# Designing a minibinder against an ImmA/IrrE family metallo-endopeptidase

The target is an ImmA/IrrE family metallo-endopeptidase from Micrococcaceae.

Target sequence: MFDPWAIIGANPWIEIHHVRMPEGKPGATDGQRIIWLDERLTARERRCVLTHELIHLQYEHSECQAPKVERRVRTETSHLLIPWPELAKVQIADLSSLAEELNVTVQVLEDRLFALSPLEVDLLRERGVTISSDVSW

Starting binder sequence: QSRKDYKKQFAGHALESQKALYLKLKKAGKLPPKKDRRNAMKALAESSGDEDEEFFEEFFSWMDKQ

Every structure and every effect on binding described here is a computer prediction, not a measurement.

## Along the first helix

The first variant mutates Lys24 to Asp in the binder's first helix. It ranks far better than the starting design and becomes the running best. Lys24 lies against the target's Trp84 and Leu123, whereas Asp24 forms a hydrogen bond with Trp84 and a salt bridge with the target's Arg127. A short acidic side chain probably suits this site because both partners donate hydrogen bonds and one is positively charged. The gain comes despite the loss of a salt bridge between binder Lys30 and target Glu126.

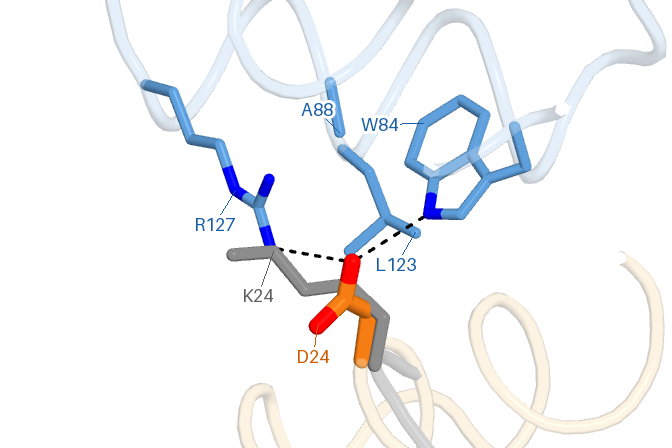
Lys24 to Asp, with the old side chain in gray, the new one in orange, and target residues Trp84, Leu123 and Arg127 in blue. The close-ups each come from a single predicted structure, whose polar contacts are dashed; the text counts only contacts that most of the models share.

Mutating Gln9 to Ser, earlier in the same helix, leaves the ranking about level, so Gln9 stays. Glutamine forms a hydrogen bond with the target's Asn11, while the shorter serine only grazes that residue and Ile7. The bond appears to contribute little.

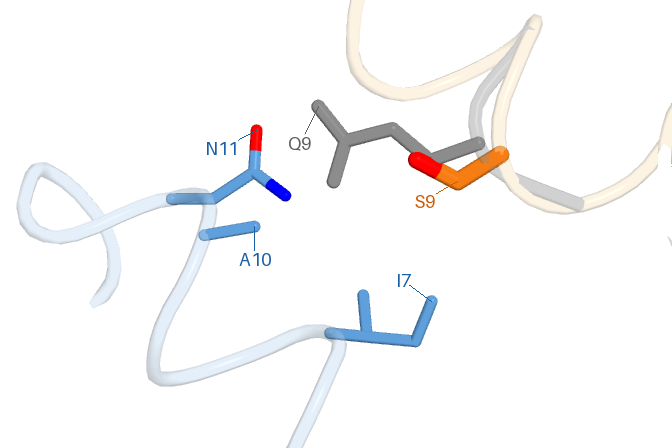
Gln9 to Ser, beside target residues Ile7, Ala10 and Asn11.

A variant changing Asp24 to Phe is far inferior by the score, and Asp24 is retained. The ring rests on the target's Trp84 and Ala88 but can make neither of aspartate's polar interactions, a likely reason for the drop. Elsewhere, binder Arg3 loses its hold on the target's Glu60 and Leu57 backbone. New salt bridges from binder Lys7 to target Glu60 and from binder Lys30 to target Glu126 do not compensate.

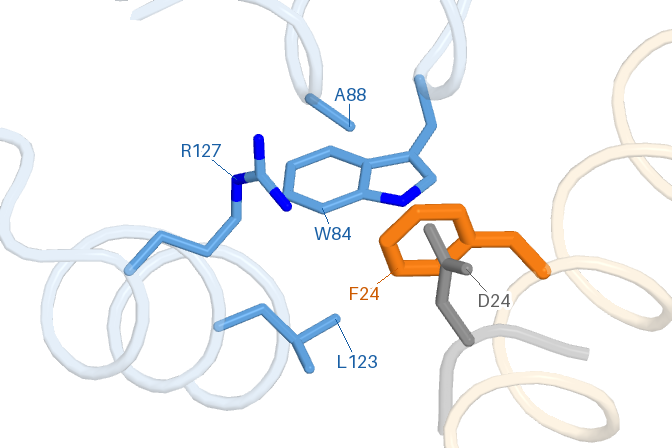
Asp24 to Phe, among target residues Trp84, Ala88, Leu123 and Arg127.

Leu25 to Gln together with Ala28 to Gly ranks far worse, and neither is kept. Leu25 touches the target's Leu119 and Leu123, but the polar glutamine keeps only Leu119. Ala28 brushes the target's Leu123 and Glu126, and glycine only the latter. The binder also shifts on the target. Poorer hydrophobic packing and glycine's tendency to loosen a helix are both plausible causes, which this pair cannot separate.

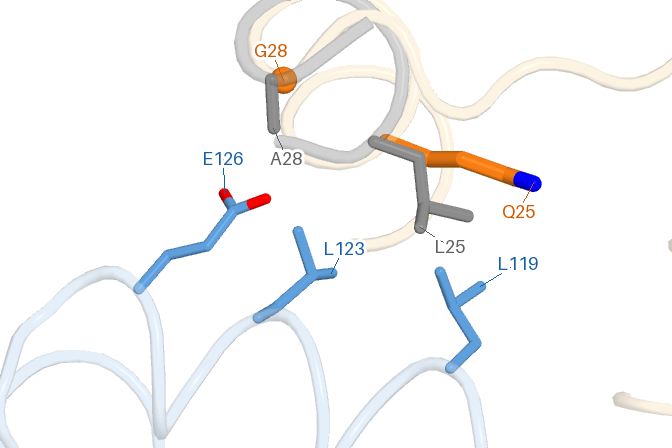
Leu25 to Gln and Ala28 to Gly, facing target residues Leu119, Leu123 and Glu126.

Near the start of the helix, Arg3 to Lys scores about the same and is not adopted. Arginine leans on the target's Trp13 and Glu60, pairs with the charge of Glu60, and donates hydrogen bonds to the target backbone at Gln32 and Leu57. Lysine preserves just the salt bridge and the Gln32 bond, which seem to suffice.

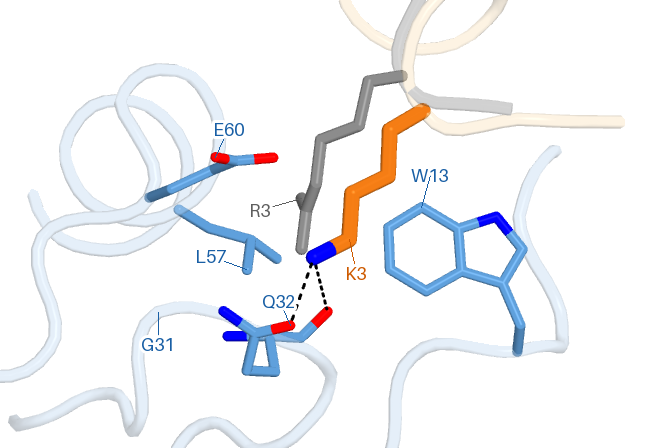
Arg3 to Lys, with target residues Trp13, Gln32, Leu57 and Glu60.

Combining Leu21 to Lys with Asp24 to Thr gives a far inferior score, so the running best stands. Leu21 sits against the target's Trp84 and Glu120; lysine keeps the first contact and forms a salt bridge with the second residue. Thr24 touches Trp84 and hydrogen-bonds to it, but has no charge to offer the target's Arg127. Binder Lys30 regains its bridge to target Glu126 while leaving Asp122, and binder Ser17 parts from target Pro83. Either mutation could be responsible, and the added salt bridges do not rescue the variant.

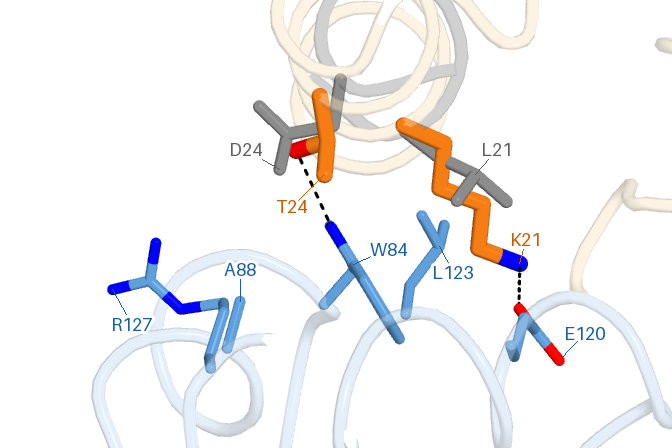
Leu21 to Lys and Asp24 to Thr, near target residues Trp84, Glu120 and Arg127.

## The patch around target Ile7, and the binder's second helix and loop

The next variant pairs Phe10 to Leu in the first helix with Ser48 to Ala in the second. It ranks better, and both mutations enter the running best. Phe10 contacts the target's Phe2, Ile7, Leu54 and Leu80; leucine keeps the first two and exchanges the others for Gln58. Residue 48 rests on the target's His79 either way. Binder Lys7 gains a salt bridge to target Glu60, while binder His13 leaves target Leu80. Leucine may fit more easily, and alanine generally stabilizes helices, but neither can be credited alone.

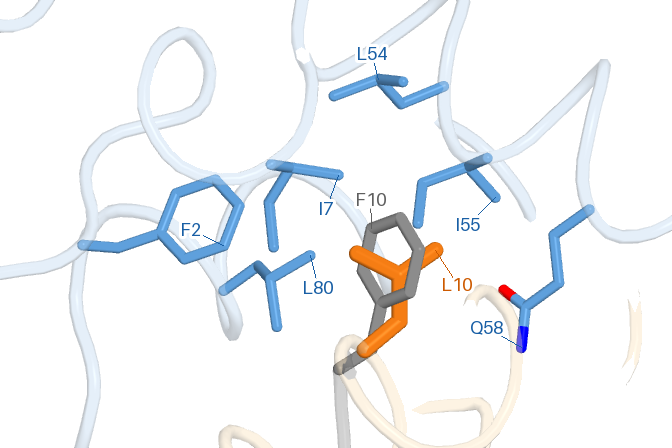
Phe10 to Leu, surrounded by target residues Phe2, Ile7, Leu54, Gln58 and Leu80.

In the loop after the second helix, Glu51 to Asp makes no appreciable difference to the score, and Glu51 remains. Both acids form a salt bridge with the target's Arg72, whose long, flexible side chain can presumably accommodate the shorter partner.

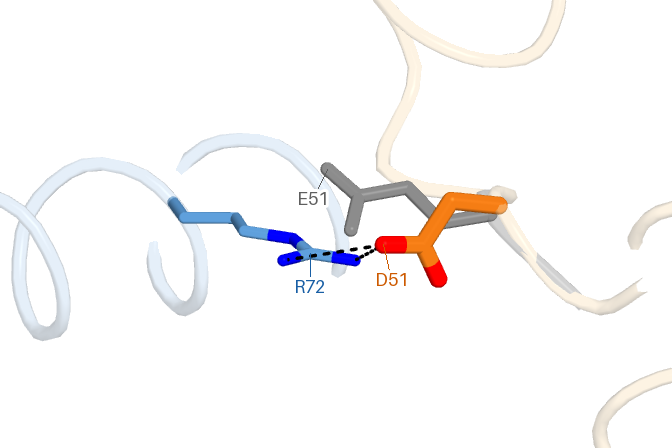
Glu51 to Asp, opposite target residue Arg72.

Leu44 to Thr, in the second helix, ranks on a par with the running best, which stays as it is. Leucine only skims the target's Ser117, whereas threonine settles against it, and binder Pro32 meets target Leu119. Meanwhile binder Tyr6 loses contact with target Ile14, and the salt bridges from binder Lys7 and Asp24 to target Glu60 and Arg127 disappear. Gains and losses may cancel, though the result also suggests that the Arg127 bridge is not the whole value of Asp24.

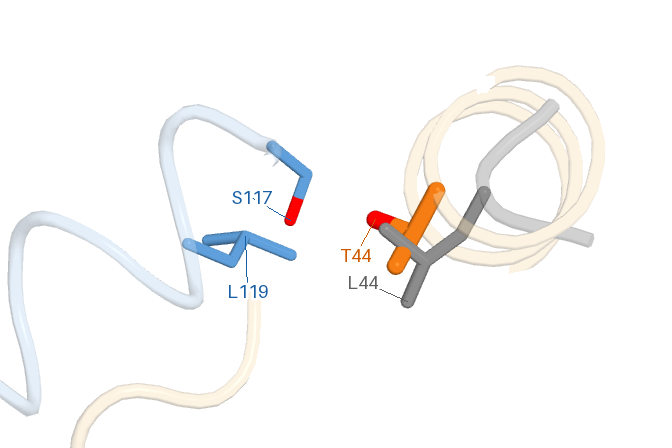
Leu44 to Thr, next to target residues Ser117 and Leu119.

With Leu10 to Val and Glu46 to Arg, the score hardly moves, and neither mutation is carried forward. Valine touches the target's Leu80 in place of Phe2, Ile7 and Gln58. Residue 46, in the second helix, has no lasting contact with the target in either form. Binder Arg3 loses its bond to the target's Leu57 backbone, and binder Lys7 its bridge to target Glu60. The contacts do not explain why these losses cost so little.

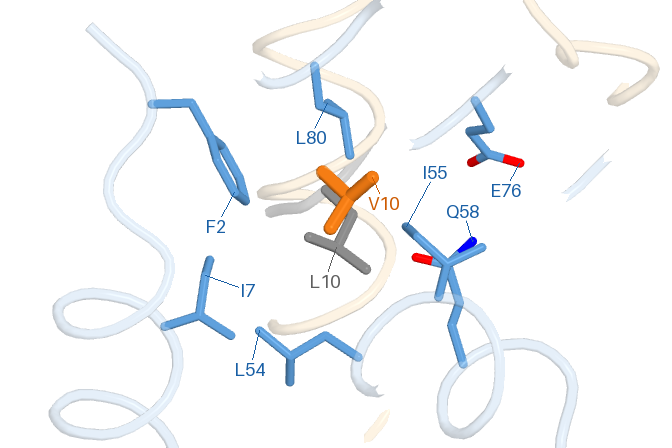
Leu10 to Val, with target residues Phe2, Ile7, Gln58 and Leu80.

Tyr6 to Leu, in the first helix, is superior by the score and joins the running best. Tyrosine spreads across the target's Ile7, Asn11, Trp13, Ile14, Leu54, Leu57 and Gln58, and hydrogen-bonds to the Leu54 backbone. Leucine retains only Asn11, Trp13, Leu57 and Gln58, and the bridge from binder Lys7 to target Glu60 is also lost. Contacts alone therefore cannot account for the improvement. Perhaps the ring crowds the site, or burying its hydroxyl costs more than the hydrogen bond repays.

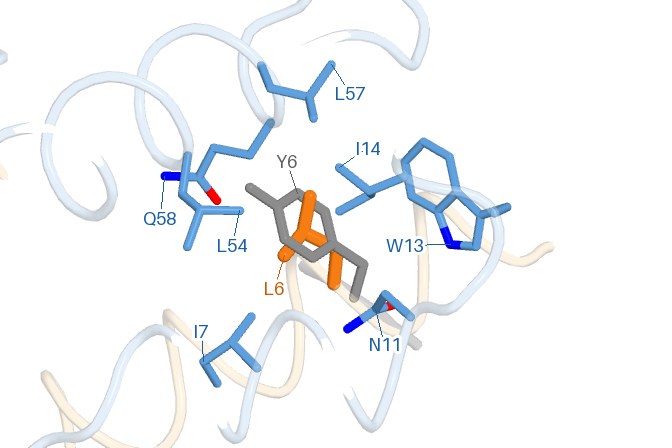
Tyr6 to Leu, among target residues Asn11, Trp13, Leu54, Leu57 and Gln58.

On this new background, Glu51 to Asp again ranks about the same and is set aside. The salt bridge to the target's Arg72 survives, although glutamate's additional packing against that residue goes, as does the contact of binder Lys7 with target Gln58. The length of the acid seems unimportant here.

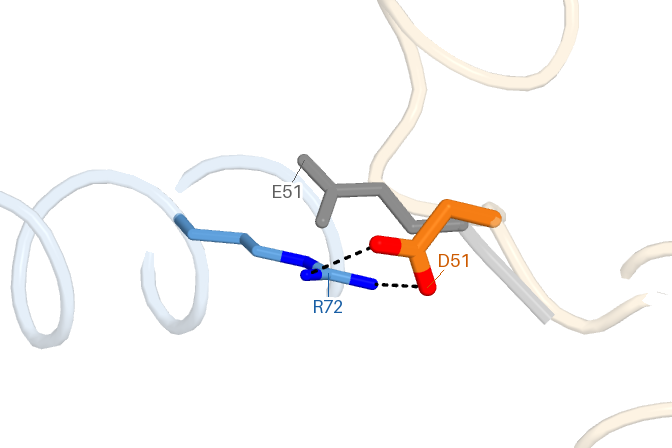
Glu51 to Asp, shown with target residue Arg72.

Ala48 to Gly, combined with Asp50 to Leu in the adjoining loop, yields an essentially unchanged score, and both are left behind. Alanine's packing on the target's His79 dwindles to glancing contacts with Thr75, Glu76 and His79. Asp50 holds a negative charge near the target's Glu76, while leucine lies against that residue without repulsion. Binder Leu44 also gains contact with target Glu120. Relief at position 50 might be offset by the cost of glycine in a helix.

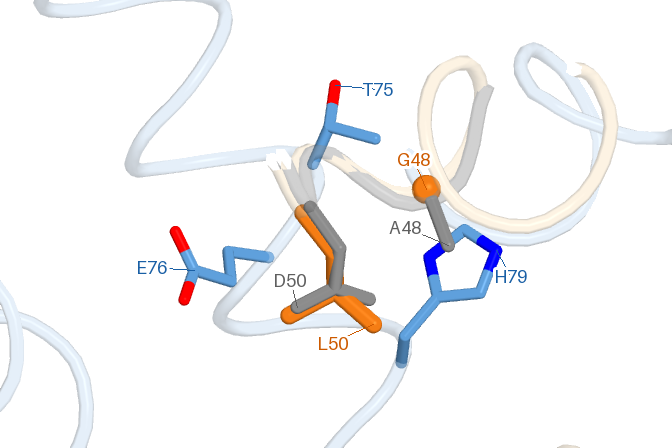
Ala48 to Gly and Asp50 to Leu, facing target residues Thr75, Glu76 and His79.

## Where the two helices meet the target

Mutating Ser47 to Gln in the second helix ranks neither better nor worse, so serine stays. Ser47 lies at the fringe of the target's Thr75, His79, Ala115 and Ser117. Glutamine reaches farther, bonding to the Ala115 backbone and resting on Ser117, while binder Lys30 loses contact with target Glu126. The new hydrogen bond may merely repay the cost of immobilizing a flexible side chain and stripping away its water.

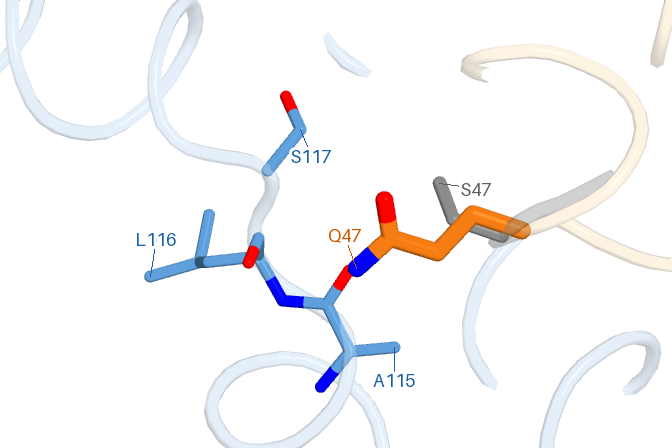
Ser47 to Gln, beside target residues Ala115, Leu116 and Ser117.

Leu21 to Tyr, in the first helix, ranks worse, and leucine is retained. Tyrosine keeps the contacts with the target's Trp84 and Glu120 and adds Leu123, so lost contacts are not the explanation. The bulkier ring and its polar tip may fit this space less comfortably than a compact aliphatic group.

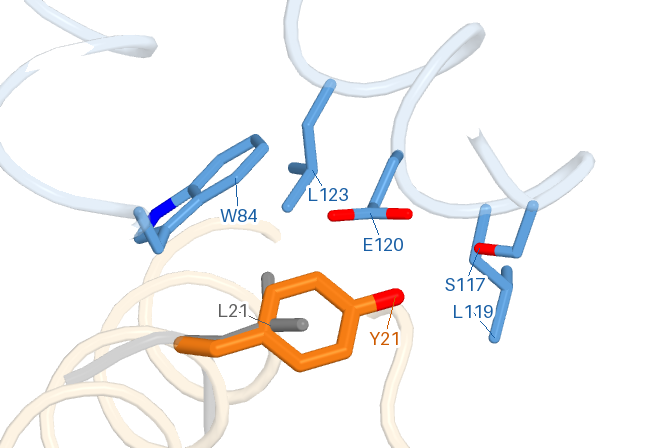
Leu21 to Tyr, with target residues Trp84, Glu120 and Leu123.

Changing Lys7 to Arg in the same helix produces a comparable score and leaves the running best alone. Both side chains lie along the target's Gln58, and arginine's guanidinium group finds no new partner.

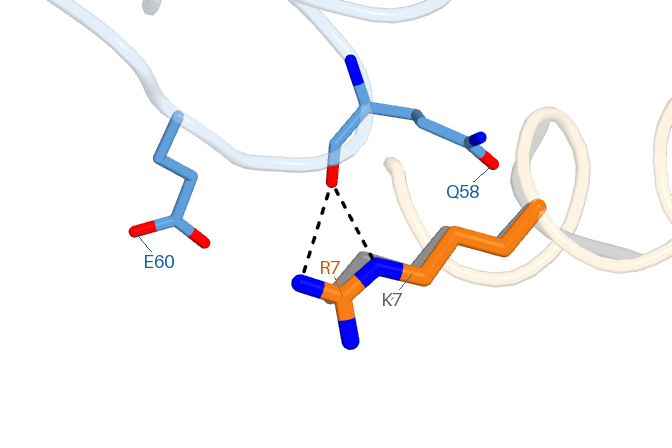
Lys7 to Arg, near target residues Gln58 and Glu60.

A variant carrying Leu44 to Thr and Asp50 to Gln ranks better and takes over as the running best. Residue 44 moves from the target's Leu119 to Ser117, and binder Pro32 comes to rest on Leu119. Gln50 makes no persistent contact, but removes the negative charge near the target's Glu76. Since Thr44 alone is neutral on an earlier background, reduced repulsion is a reasonable inference. However, Gln50 is not tested alone, and Leu50 brings no gain alongside Gly48, so the credit stays with the pair.

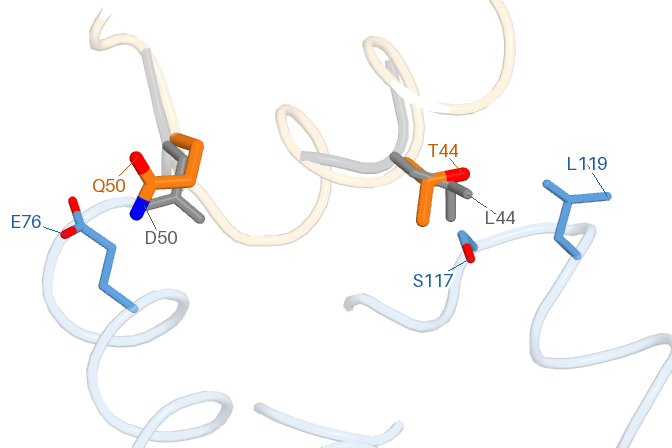
Leu44 to Thr and Asp50 to Gln, with target residues Glu76, Ser117 and Leu119.

Ser47 to Asn scores much like the running best and is not taken up. Asparagine makes the same faint contacts as serine with the target's Thr75, His79, Ala115 and Ser117, and also brushes Leu116. Together with the glutamine variant, this suggests a position tolerant of neutral polar residues.

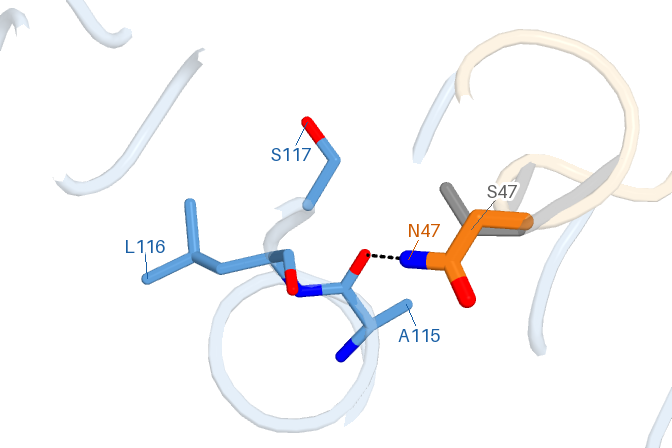
Ser47 to Asn, alongside target residues Ala115, Leu116 and Ser117.

Leu6 to Tyr with Leu10 to Phe restores the starting aromatic residues. The variant is inferior by the score, so both leucines stay. Tyr6 recovers its broad packing and its bond to the target's Leu54 backbone, while Phe10 gains the target's Leu54 and Leu80 and gives up Ile7. Binder Gln1 replaces Ser2 against target Trp13, and binder Arg3 and His13 pick up packing on target Gln32 and Leu80, respectively. More extensive contact again fails to raise the ranking. This agrees with the single mutation at position 6, but leaves the separate effect of position 10 unresolved.

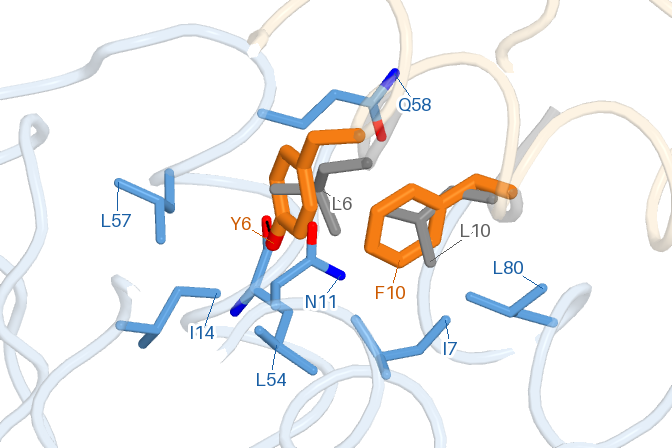
Leu6 to Tyr and Leu10 to Phe, among target residues Ile7, Leu54, Gln58 and Leu80.

## The interface as a whole

The best design overall carries Tyr6 to Leu, Phe10 to Leu, Lys24 to Asp, Leu44 to Thr, Ser48 to Ala and Asp50 to Gln. It ranks far better than the starting design, and its interface is predicted with confidence.

Final binder sequence: QSRKDLKKQLAGHALESQKALYLDLKKAGKLPPKKDRRNAMKATAESAGQEDEEFFEEFFSWMDKQ

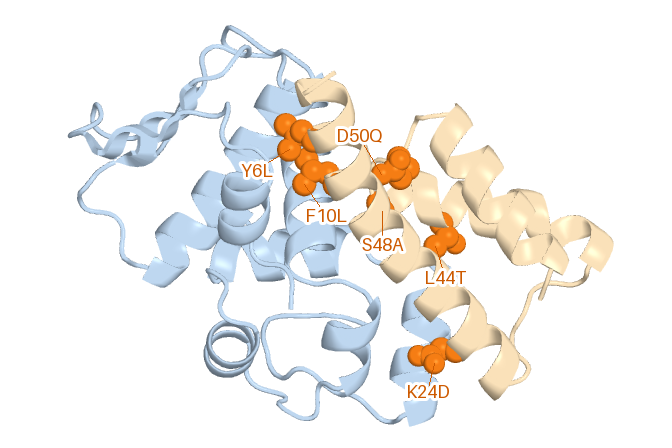
The whole final complex, with the target in pale blue, the binder in pale orange, and side chains that differ from the start as orange spheres.

The predictions favor a binder whose first helix carries most of the interface. The clearest preference is for aspartate at position 24, facing the target's Trp84 and Arg127, where lysine and phenylalanine rank far worse. Beside it, leucines at binder positions 21 and 25 cover the target's Trp84, Leu119, Glu120 and Leu123. Earlier in the helix, leucine is preferred to tyrosine at position 6, an aliphatic residue serves at position 10, and either arginine or lysine at position 3 pairs with the target's Glu60.

In the second helix and its loop, the favored combinations place Thr44 against target Ser117, Ala48 against target His79, and an uncharged Gln50 in place of the acid near target Glu76. Each of these enters as half of a pair, so its individual value is less certain. Either acid at binder position 51 serves the target's Arg72, and positions 7, 9 and 47 tolerate the similar polar residues tried.

The predictions argue against tyrosine at binder positions 6 and 21, against combining Lys21 with Thr24, and against combining Gln25 with Gly28. For this target, they favor compact hydrophobic side chains and well-placed charges over simply adding contacts.